The target is an HD/PDEase domain-containing protein from bacteria, and the chain shown may be only one domain of it: MNDLEALKNLVLAPYIIKATALIAVDRKVGGNQFRHSFSTLGILLDYKFFNDSILLKASLLHDFLEDLPDADVDEIRWIDHESKQVVELVLEVTKRKDETKSQYLERVLNSGSRNALILKCADRISNLTDLHRDTHTEQKISDYLDQTEKYVIPMAQKVNKDMVIELTDLVAKRREISKMMEDDKSGEKGHRNTI
The binder is a nanobody, a single antibody domain that reaches its target mainly through three loops, CDR1 to CDR3, and it starts as: QVQLVESGGGLVQPGGSLRLSCAASGFTLSSVVSSWVRQAPGEGFEWVSSILPDGRTHDGDSAKGRFTTSRDDAKNTLYLQMSNLQPEDTGVYYCATIEWLSVRDFRVSWGQGTQVTVSS

Backbone model:
């Protein structure tokens, strides 16, 4: 089956419908978690995961249980014939209540399925792409970049070398932008050699 | 220009039947996945059923055994035959489509909805 035919037979509507609950969940970078779920799906399509229906469906709901405090796994367990596998994948990439962020990322890195690693990498690429609009403190942004280097880039190394390249480039570019903002705030002036 | 127009809703007694229609223009329904979705008062959206380009259907729990989704390719129209309707089936019913133009480009379309009210 060619890639376009696989997509034309993919029933995404039930997952899109469930994901609309995320419209009410704002993001620090602007927009909402529903739009982020579509961005994550788009990244998976850019990386040519056209035939992995479980992965594509899970990308739409990967934040559902984490971001919606009243959400029940049963809301997504019975959507269609693949929903149980989709739920299993969503649970792999959902932080548990008593995990720290580091414990969560270490669990995904060390114990995650191949699709959990891919999904977490796509999720991180989506968040890093928009990070320049984030209103968190510079320390929280720096911690996020450190976590990406420590946990998510190693996930990508296990599953997709092009994701390694993209994650590395995004982290490096974001650190460059943070350094320029620091220099401007301190009153230091960059001097161009071409002036 | 893409349009989806639902019709056939109304007031019906419990146990009754209705047939909803969704007329499409600007694209061909047999080349897309088409879905029926409903929203009860004060609730979120609930998926009812889908029909694939090849005619296979997938039904949500609320539709199994009571509702039948079909498509008339000559009329470019999607149908939902509803039977044994109950008050909890009350809501606005929408048709929605996802058209893949390429592996990276798709169009989501929604109709305006048609009201179904089941009350004694």
């Amino acid at each position: 089956m060619n890639d376009l035919e696989a997509l034309k037979n993919l029933v995404l509507a039930p997952y899109i419908i469930k994901a609309t609950a995320l419209i009410a969940v704002d993001r620090k970078v602007g927009g909402n978690q529903f739009r982020h779920s579509f961005s994550t799906l788009g990244i998976l399509l850019d990386y040519k995961f056209f035939n992995d229906s479980i992965l594509l469906k899970a990308s739409l709901l990967h934040d559902f249980l984490e971001d919606l405090p009243d959400a029940d796994v049963d809301e997504i367990r019975w959507i269609d014939h693949e929903s149980k596998q989709v739920v299993e994948l969503v649970l792999e990439v959902t932080k548990r209540k008593d995990e720290t962020k580091s414990q969560y990322l270490e669990r995904v890195l060390n114990s995650g399925s191949r699709n959990a690693l891919i999904l977490k990498c796509a999720d991180r690429i989506s968040n890093l792409t928009d990070l320049h609009r984030d209103t968190h403190t510079e320390q929280k942004i720096s911690d996020y970049l450190d976590q990406t280097e420590k946990y998510v880039i190693p996930m990508a190394q296990k599953v997709n070398k092009d994701m390694v390249i993209e994650l590395t480039d995004l982290v490096a570019k974001r650190r460059e932008i943070s350094k320029m903002m620091e220099d401007d705030k301190s009153g230091e002036k960059g001097h161009r050699n071409t002036i | 220009q893409v349009q989806l127009v639902e019709s056939g809703g109304g007031l019906v007694q419990p146990g009754g039947s209705l047939r909803l229609s969704c007329a499409a223009s600007g694209f061909t329904l047999s080349s897309v996945v088409s879905s029926w979705v409903r929203q009860a008062p004060g609730e979120g959206f609930e998926w009812v059923s889908s029909i694939l380009p090849d005619g296979r259907t997938h039904d949500g729990d609320s539709a199994k055994g009571r509702f039948t989704t079909s498509r008339d390719d000559a009329k470019n129209t999607l149908y939902l035959q509803m039977s044994n309707l109950q008050p909890e089936d009350t809501g606005v019913y929408y048709c929605a489509t996802i058209e893949w133009l390429s592996v990276r480009d798709f169009r989501v379309s929604w109709g305006q909805g048609t009201q179904v009210t089941v009350s004694s």

Residues are numbered sequentially along each chain as shown. The site lies mostly near the start of the target chain. Helical residues Asp3, Leu4, Leu7, Lys8, Asn9, Ala13, Pro14 and Ile17 line it, along with the loop residues Leu10, Val11 and Leu12. Leu45, Phe50 and the stretch from Trp78 to His81 complete it. Much of this surface is greasy, with polar or charged groups at Asp3, Lys8, Asn9, Asp80 and His81.

Every structure here is modelled and every verdict on binding is computed; nothing has been measured. The starting design has no pose the modelling is sure of.

## Phenylalanine in place of His58

What is phenylalanine in place of His58, in the binder's CDR2, likely to do to binding? It is predicted to diminish it, so the starting sequence remains the working design. Neither version settles into a reliable pose, so no contacts explain the drop. Phenylalanine does give up histidine's polar ring nitrogens, which may matter.

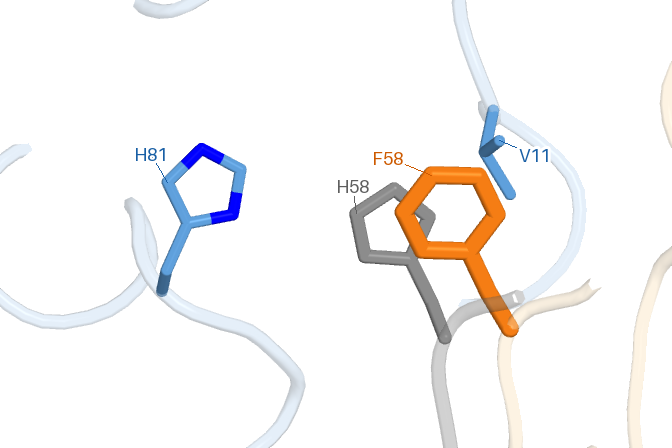
Phenylalanine (orange) in place of the binder's His58 (gray), with target residues Val11 and His81 in blue. Each close-up shows one of several predicted models, with close polar atoms joined by dashes; a bond that most other predictions lack is treated as absent in the text.

## Isoleucine in place of Leu52

For the mutant with isoleucine in place of Leu52, also in CDR2, which way does binding move? Upward: binding is predicted to improve, and Ile52 joins the working design. The new side chain rests against target Asn9, whereas Leu52 had no dependable pose to compare. The two residues are equally greasy and similar in size, so the gain probably comes from shape.

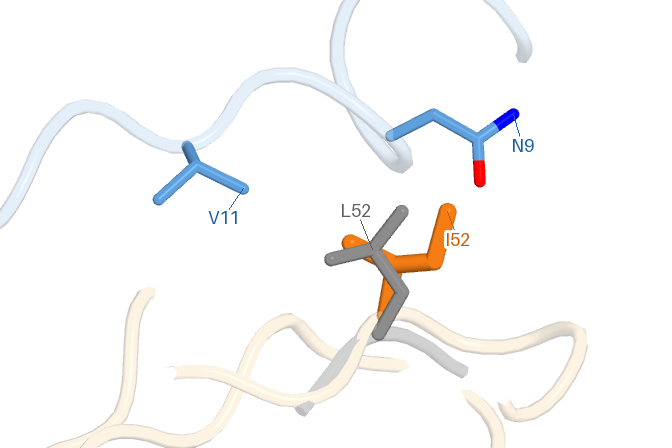
Isoleucine in place of the binder's Leu52, with target residues Asn9 and Val11.

## Tyrosine in place of Trp100

What affinity change is expected with tyrosine in place of Trp100, in CDR3? A large decrease is predicted, and the working design stands. Trp100 lies against target Leu7, Lys8 and Leu45, and its side chain hydrogen-bonds to the backbone of Leu7. With tyrosine, the pose is no longer trustworthy. Tyrosine is also aromatic and polar at its tip, so its smaller size may be the problem.

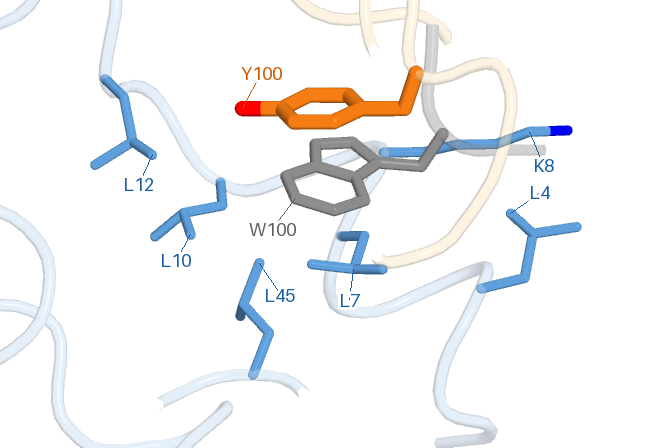
Tyrosine in place of the binder's Trp100, with target residues Leu4, Leu7, Lys8, Leu10, Leu12 and Leu45.

## Tyrosine in place of Ser31, threonine in place of Ser102

Would a mutant with tyrosine in place of Ser31 (CDR1) and threonine in place of Ser102 (CDR3) be worth ordering over the working design? It is predicted to bind about the same, so neither substitution is carried forward. Residue 31 only grazes target Lys8, and residue 102 only grazes target Leu4, before and after. With such light contacts unchanged, a flat result is unsurprising.

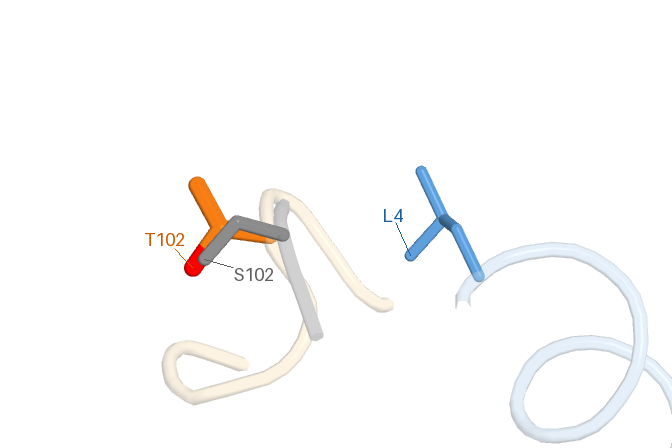
Threonine in place of the binder's Ser102, with target residue Leu4.

## Glycine in place of Trp100

Is binding preserved, improved or reduced with glycine in place of Trp100? Greatly reduced, by prediction, and the working design keeps its tryptophan. Glycine has no side chain to replace the packing on target Leu7, Lys8 and Leu45 or the hydrogen bond to Leu7's backbone. The reliable pose goes too, plausibly because so much contact surface has been removed.

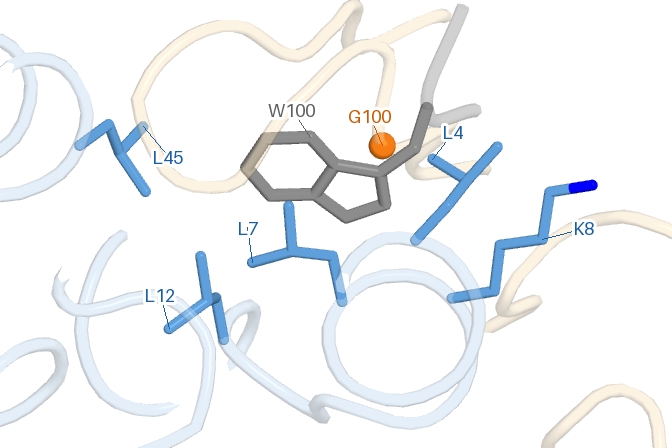
Glycine in place of the binder's Trp100, laid onto the earlier design's pose, with target residues Leu4, Leu7, Lys8, Leu12 and Leu45.

## Aspartate in place of Ser35

How should aspartate in place of Ser35, in CDR1, compare with the working design? Binding is predicted to improve, and Asp35 is carried forward. Ser35 only brushes target Ala13, while Asp35 packs against it. Elsewhere, the binder's Pro53 gains contact with target Asn9, and its Phe106 loses target Phe38. Alanine offers a negative charge no obvious partner, so the contacts only partly explain the gain.

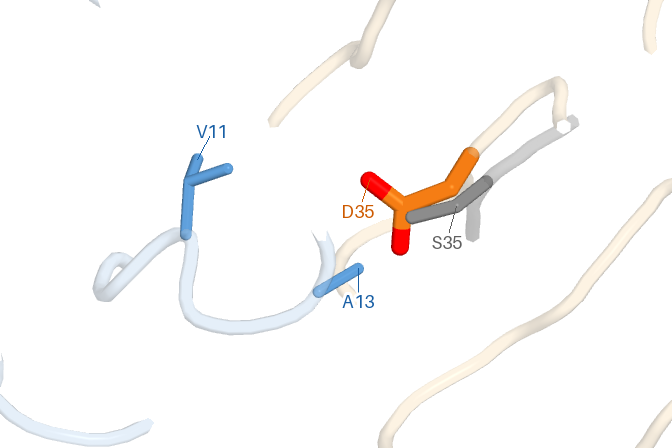
Aspartate in place of the binder's Ser35, with target residues Val11 and Ala13.

## Leucine in place of Val33, arginine in place of Ser102

What are leucine in place of Val33 (CDR1) and arginine in place of Ser102 (CDR3) likely to do together? They are predicted to diminish binding severely, and the working design is unchanged. Val33 had packed on target Asn9 and Val11, and Ser102 had touched Leu4 lightly. The mutant has no dependable pose. Both new side chains are larger, which may crowd the interface, but this pair cannot say which one does the harm.

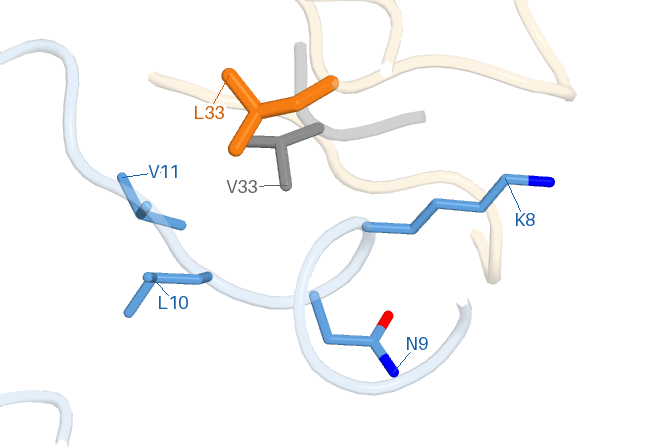
Leucine in place of the binder's Val33, with target residues Lys8, Asn9, Leu10 and Val11.

## Leucine in place of Ile52, tyrosine in place of His58

With leucine in place of Ile52 and tyrosine in place of His58, both in CDR2, which way does binding move? Upward, according to the prediction, and both substitutions enter the working design. Leu52 now packs on target Val11, which Ile52 only skimmed. His58 already met Val11; Tyr58 keeps that contact and adds Asp80, His81 and a hydrogen bond to His81. An aromatic ring with a hydroxyl suits this mixed patch, though the gain belongs to the pair.

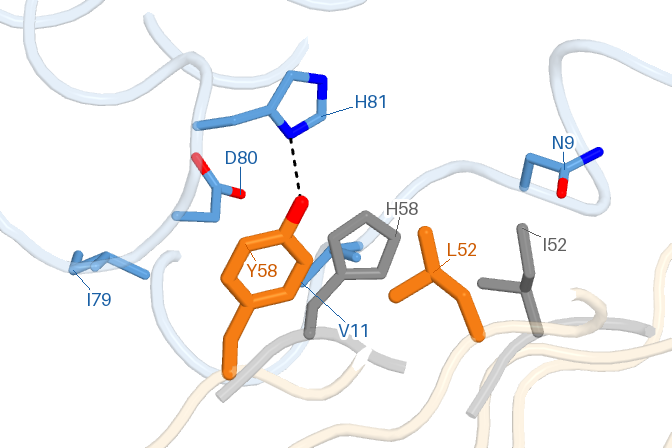
Tyrosine in place of the binder's His58 and leucine in place of Ile52, with target residues Asn9, Val11, Ile79, Asp80 and His81.

## Glutamate in place of Pro53, glutamine in place of Arg56

What affinity change is expected with glutamate in place of Pro53 and glutamine in place of Arg56, both in CDR2? A steep decrease is predicted, and neither is kept. Pro53 had packed on target Asn9, and Arg56 had lightly touched His81. The mutant's pose is unreliable. Glutamate swaps a compact, uncharged residue for a charged one, a possible cause, but the pair alone cannot separate the two effects.

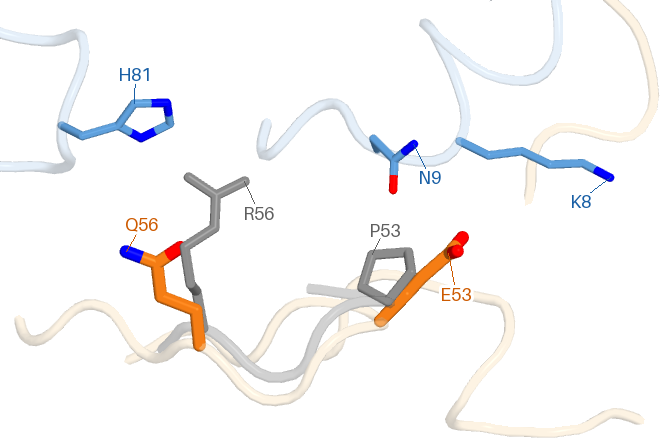
Glutamate in place of the binder's Pro53 and glutamine in place of Arg56, with target residues Lys8, Asn9 and His81.

## Tryptophan in place of Val32, valine in place of Trp100

Does a mutant with tryptophan in place of Val32 (CDR1) and valine in place of Trp100 (CDR3) bind better or worse than the working design? Much worse, by prediction, so it is set aside. Trp32 does pack on target Lys8, which Val32 only grazed. But Val100 merely skims Leu7 and Leu45, the hydrogen bond to Leu7 is gone, and the whole pose shifts. Valine is probably too small to stand in for tryptophan; the effect of Trp32 remains unisolated.

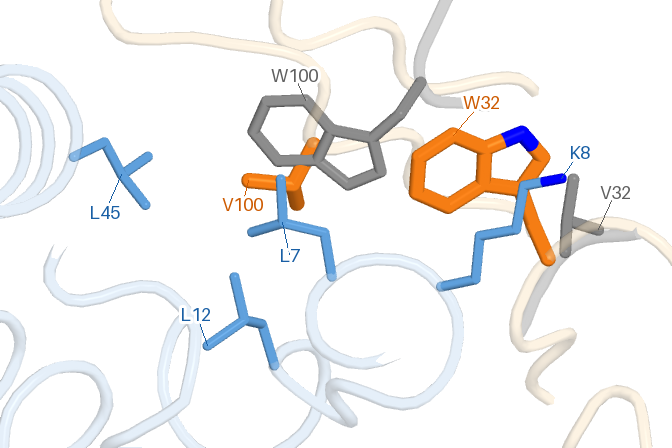
Valine in place of the binder's Trp100 and tryptophan in place of Val32, the old binder laid onto the new pose, with target residues Leu7, Lys8, Leu12 and Leu45.

## Leucine in place of Val32 and of Val33

Is binding preserved, improved or reduced with leucine in place of both Val32 and Val33, neighbors in CDR1? Greatly reduced, the prediction says, and the valines stay. Leu33 still packs on target Asn9 and Val11, but Leu32 loses the faint touch on Lys8. Farther off, the binder's Trp47 loses Ile79, Ile98 loses Leu12, and Leu52 trades Val11 for Asn9. The extra bulk may disturb the fit, with the blame unassigned between the two.

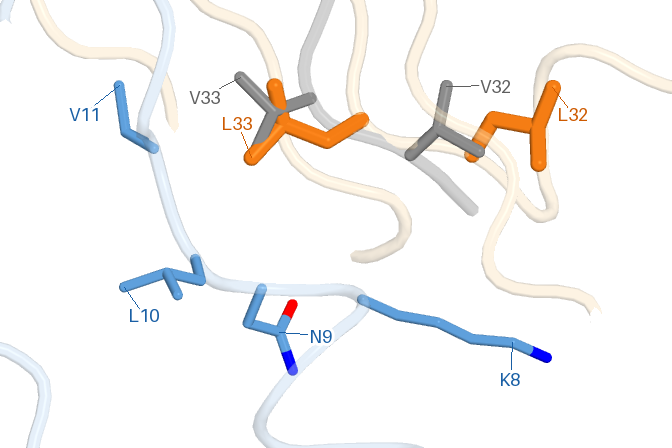
Leucine in place of the binder's Val33 and Val32, with target residues Lys8, Asn9, Leu10 and Val11.

## Phenylalanine in place of Ser50

How should phenylalanine in place of Ser50, in CDR2, compare with the working design? Binding is predicted to be badly impaired, and Ser50 stays. Serine sits lightly beside target Val11 and Pro14. Phenylalanine would seem to suit such greasy neighbors, yet no trustworthy pose emerges. The likeliest reason is size: a large ring where a small side chain had fitted.

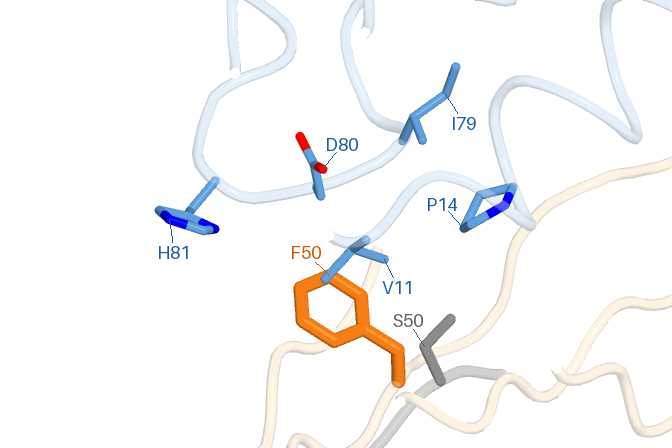
Phenylalanine in place of the binder's Ser50, with target residues Val11, Pro14, Ile79, Asp80 and His81.

## Alanine in place of Ser102

What is alanine in place of Ser102, in CDR3, likely to do to binding? Diminish it, by prediction, so serine is retained. The light touch on target Leu4 survives. Around it, the binder's Ser50 gains Val11, Trp100 gains Leu45 and Arg104 forms a salt bridge with target Asp46, while Trp47 loses Ile79 and Ile98 loses Leu12. This mixed tally does not explain the drop, though the lost hydroxyl may contribute.

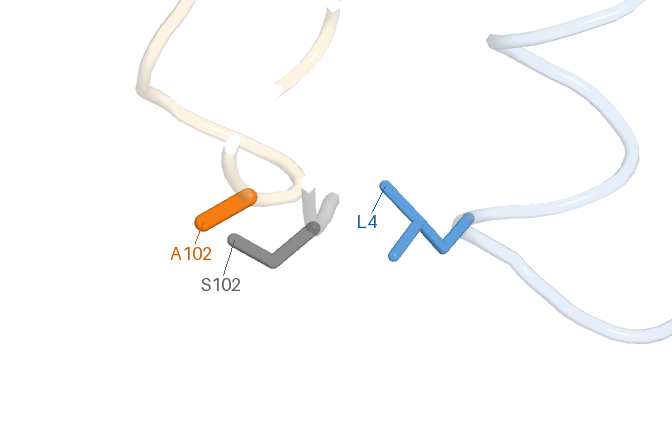
Alanine in place of the binder's Ser102, with target residue Leu4.

## Glutamine in place of Arg56

For glutamine in place of Arg56 on its own, which way does binding move? Upward: it is predicted to improve, and Gln56 joins the working design. Arg56 barely met target His81, and Gln56 makes no steady contact at all, so contacts do not explain the gain. Removing a positive charge that had no firm partner may help. This also points to glutamate at position 53 as the likely culprit in the earlier pair.

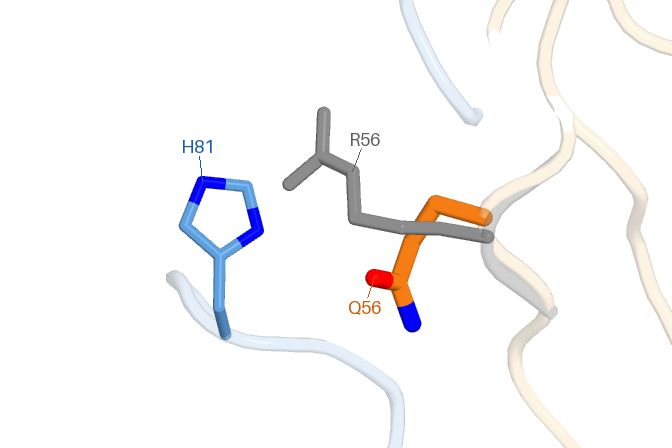
Glutamine in place of the binder's Arg56, with target residue His81.

## Tryptophan in place of Tyr58

What affinity change is expected with tryptophan in place of Tyr58? A decrease is predicted, and tyrosine remains. Trp58 still packs on target Val11 and His81 but loses Asp80 and the hydrogen bond to His81. The binder's Trp47 and Ile98 also lose Ile79 and Leu12. Tryptophan is bulkier and lacks tyrosine's hydroxyl, so aromatic character alone appears insufficient.

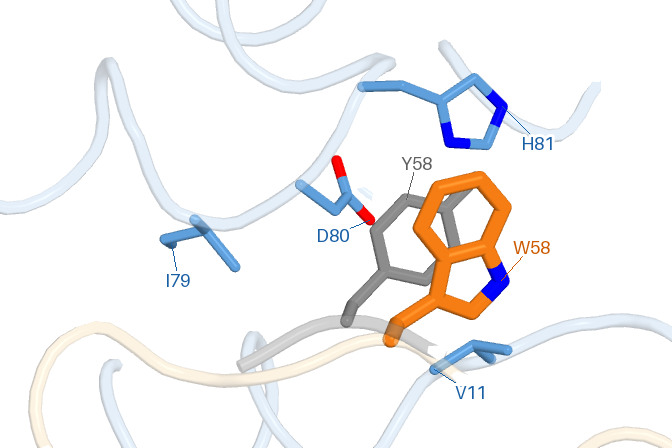
Tryptophan in place of the binder's Tyr58, with target residues Val11, Ile79, Asp80 and His81.

## Serine in place of Ile98

Does serine in place of Ile98, in CDR3, bind better or worse than the working design? Far worse, by prediction, and isoleucine stays. Ile98 packs on target Leu12, one greasy side chain against another. Serine is smaller and polar, a poor substitute there, and the mutant has no reliable pose.

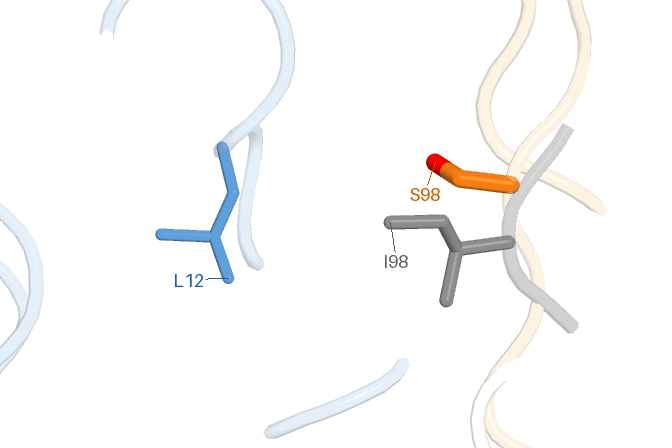
Serine in place of the binder's Ile98, with target residue Leu12.

## Lysine in place of Tyr58

Is binding preserved, improved or reduced with lysine in place of Tyr58? Sharply reduced, according to the prediction, and the working design stands. Lys58 only grazes target His81, losing Val11, Asp80 and the hydrogen bond. Gains by the binder's Ser50 on Val11 and Trp100 on Leu45 do not make up for this. Despite nearby Asp80, a flexible positive chain seems a poor replacement for an aromatic ring.

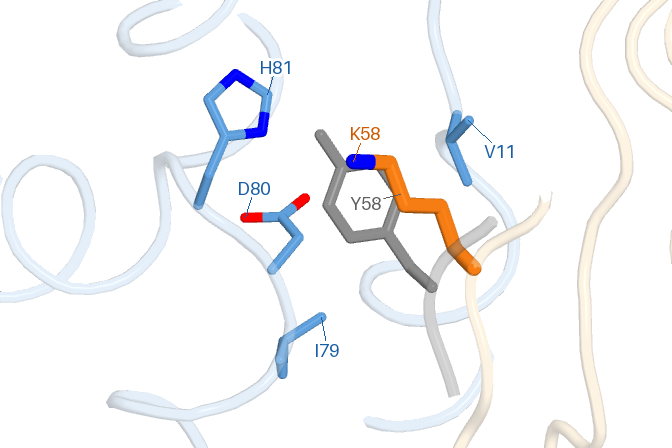
Lysine in place of the binder's Tyr58, with target residues Val11, Ile79, Asp80 and His81.

## The design that emerges

The overall best is the mutant that brought in Gln56. It differs from the start by Asp35, Gln56 and Tyr58, with position 52 back to leucine, and is predicted to bind far better than the start: QVQLVESGGGLVQPGGSLRLSCAASGFTLSSVVSDWVRQAPGEGFEWVSSILPDGQTYDGDSAKGRFTTSRDDAKNTLYLQMSNLQPEDTGVYYCATIEWLSVRDFRVSWGQGTQVTVSS

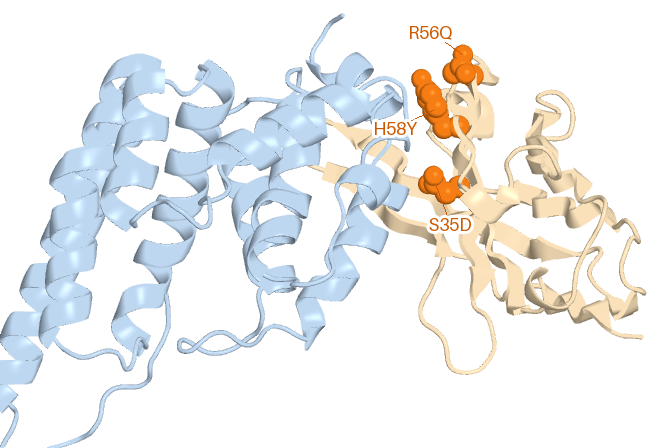
The whole final complex, with the target in pale blue, the binder in pale orange and the side chains that differ from the start as orange spheres.

## What this target wants from a binder

The predictions favor large, greasy or aromatic side chains at a few key positions, with compact ones between them. Trp100 is the clearest case: it covers target Leu7 and Lys8 and hydrogen-bonds to Leu7's backbone, and every replacement tried comes with a large predicted loss, though valine was tested only in a pair. Ile98 should stay greasy to meet Leu12.

Position 58 favors tyrosine, which combines a ring with a hydroxyl beside Val11, Asp80 and His81. Its arrival was paired with Leu52, but tryptophan and lysine each fare worse in its place. Position 52 accepts isoleucine or leucine depending on its surroundings.

Small or compact residues suit Ser50, Val33 and Pro53. Avoid phenylalanine at 50, and be wary of leucine at 33 and glutamate at 53, both tested only in company. Ser102 is better left alone than cut to alanine. Asp35 and Gln56 are favored for reasons the contacts leave partly or wholly open. Trp47, against Pro14, Ile17 and Ile79, and Val103, against Asp3, Leu4, Leu7 and Phe50, complete the modelled interface; neither was varied, so keeping them is the cautious choice.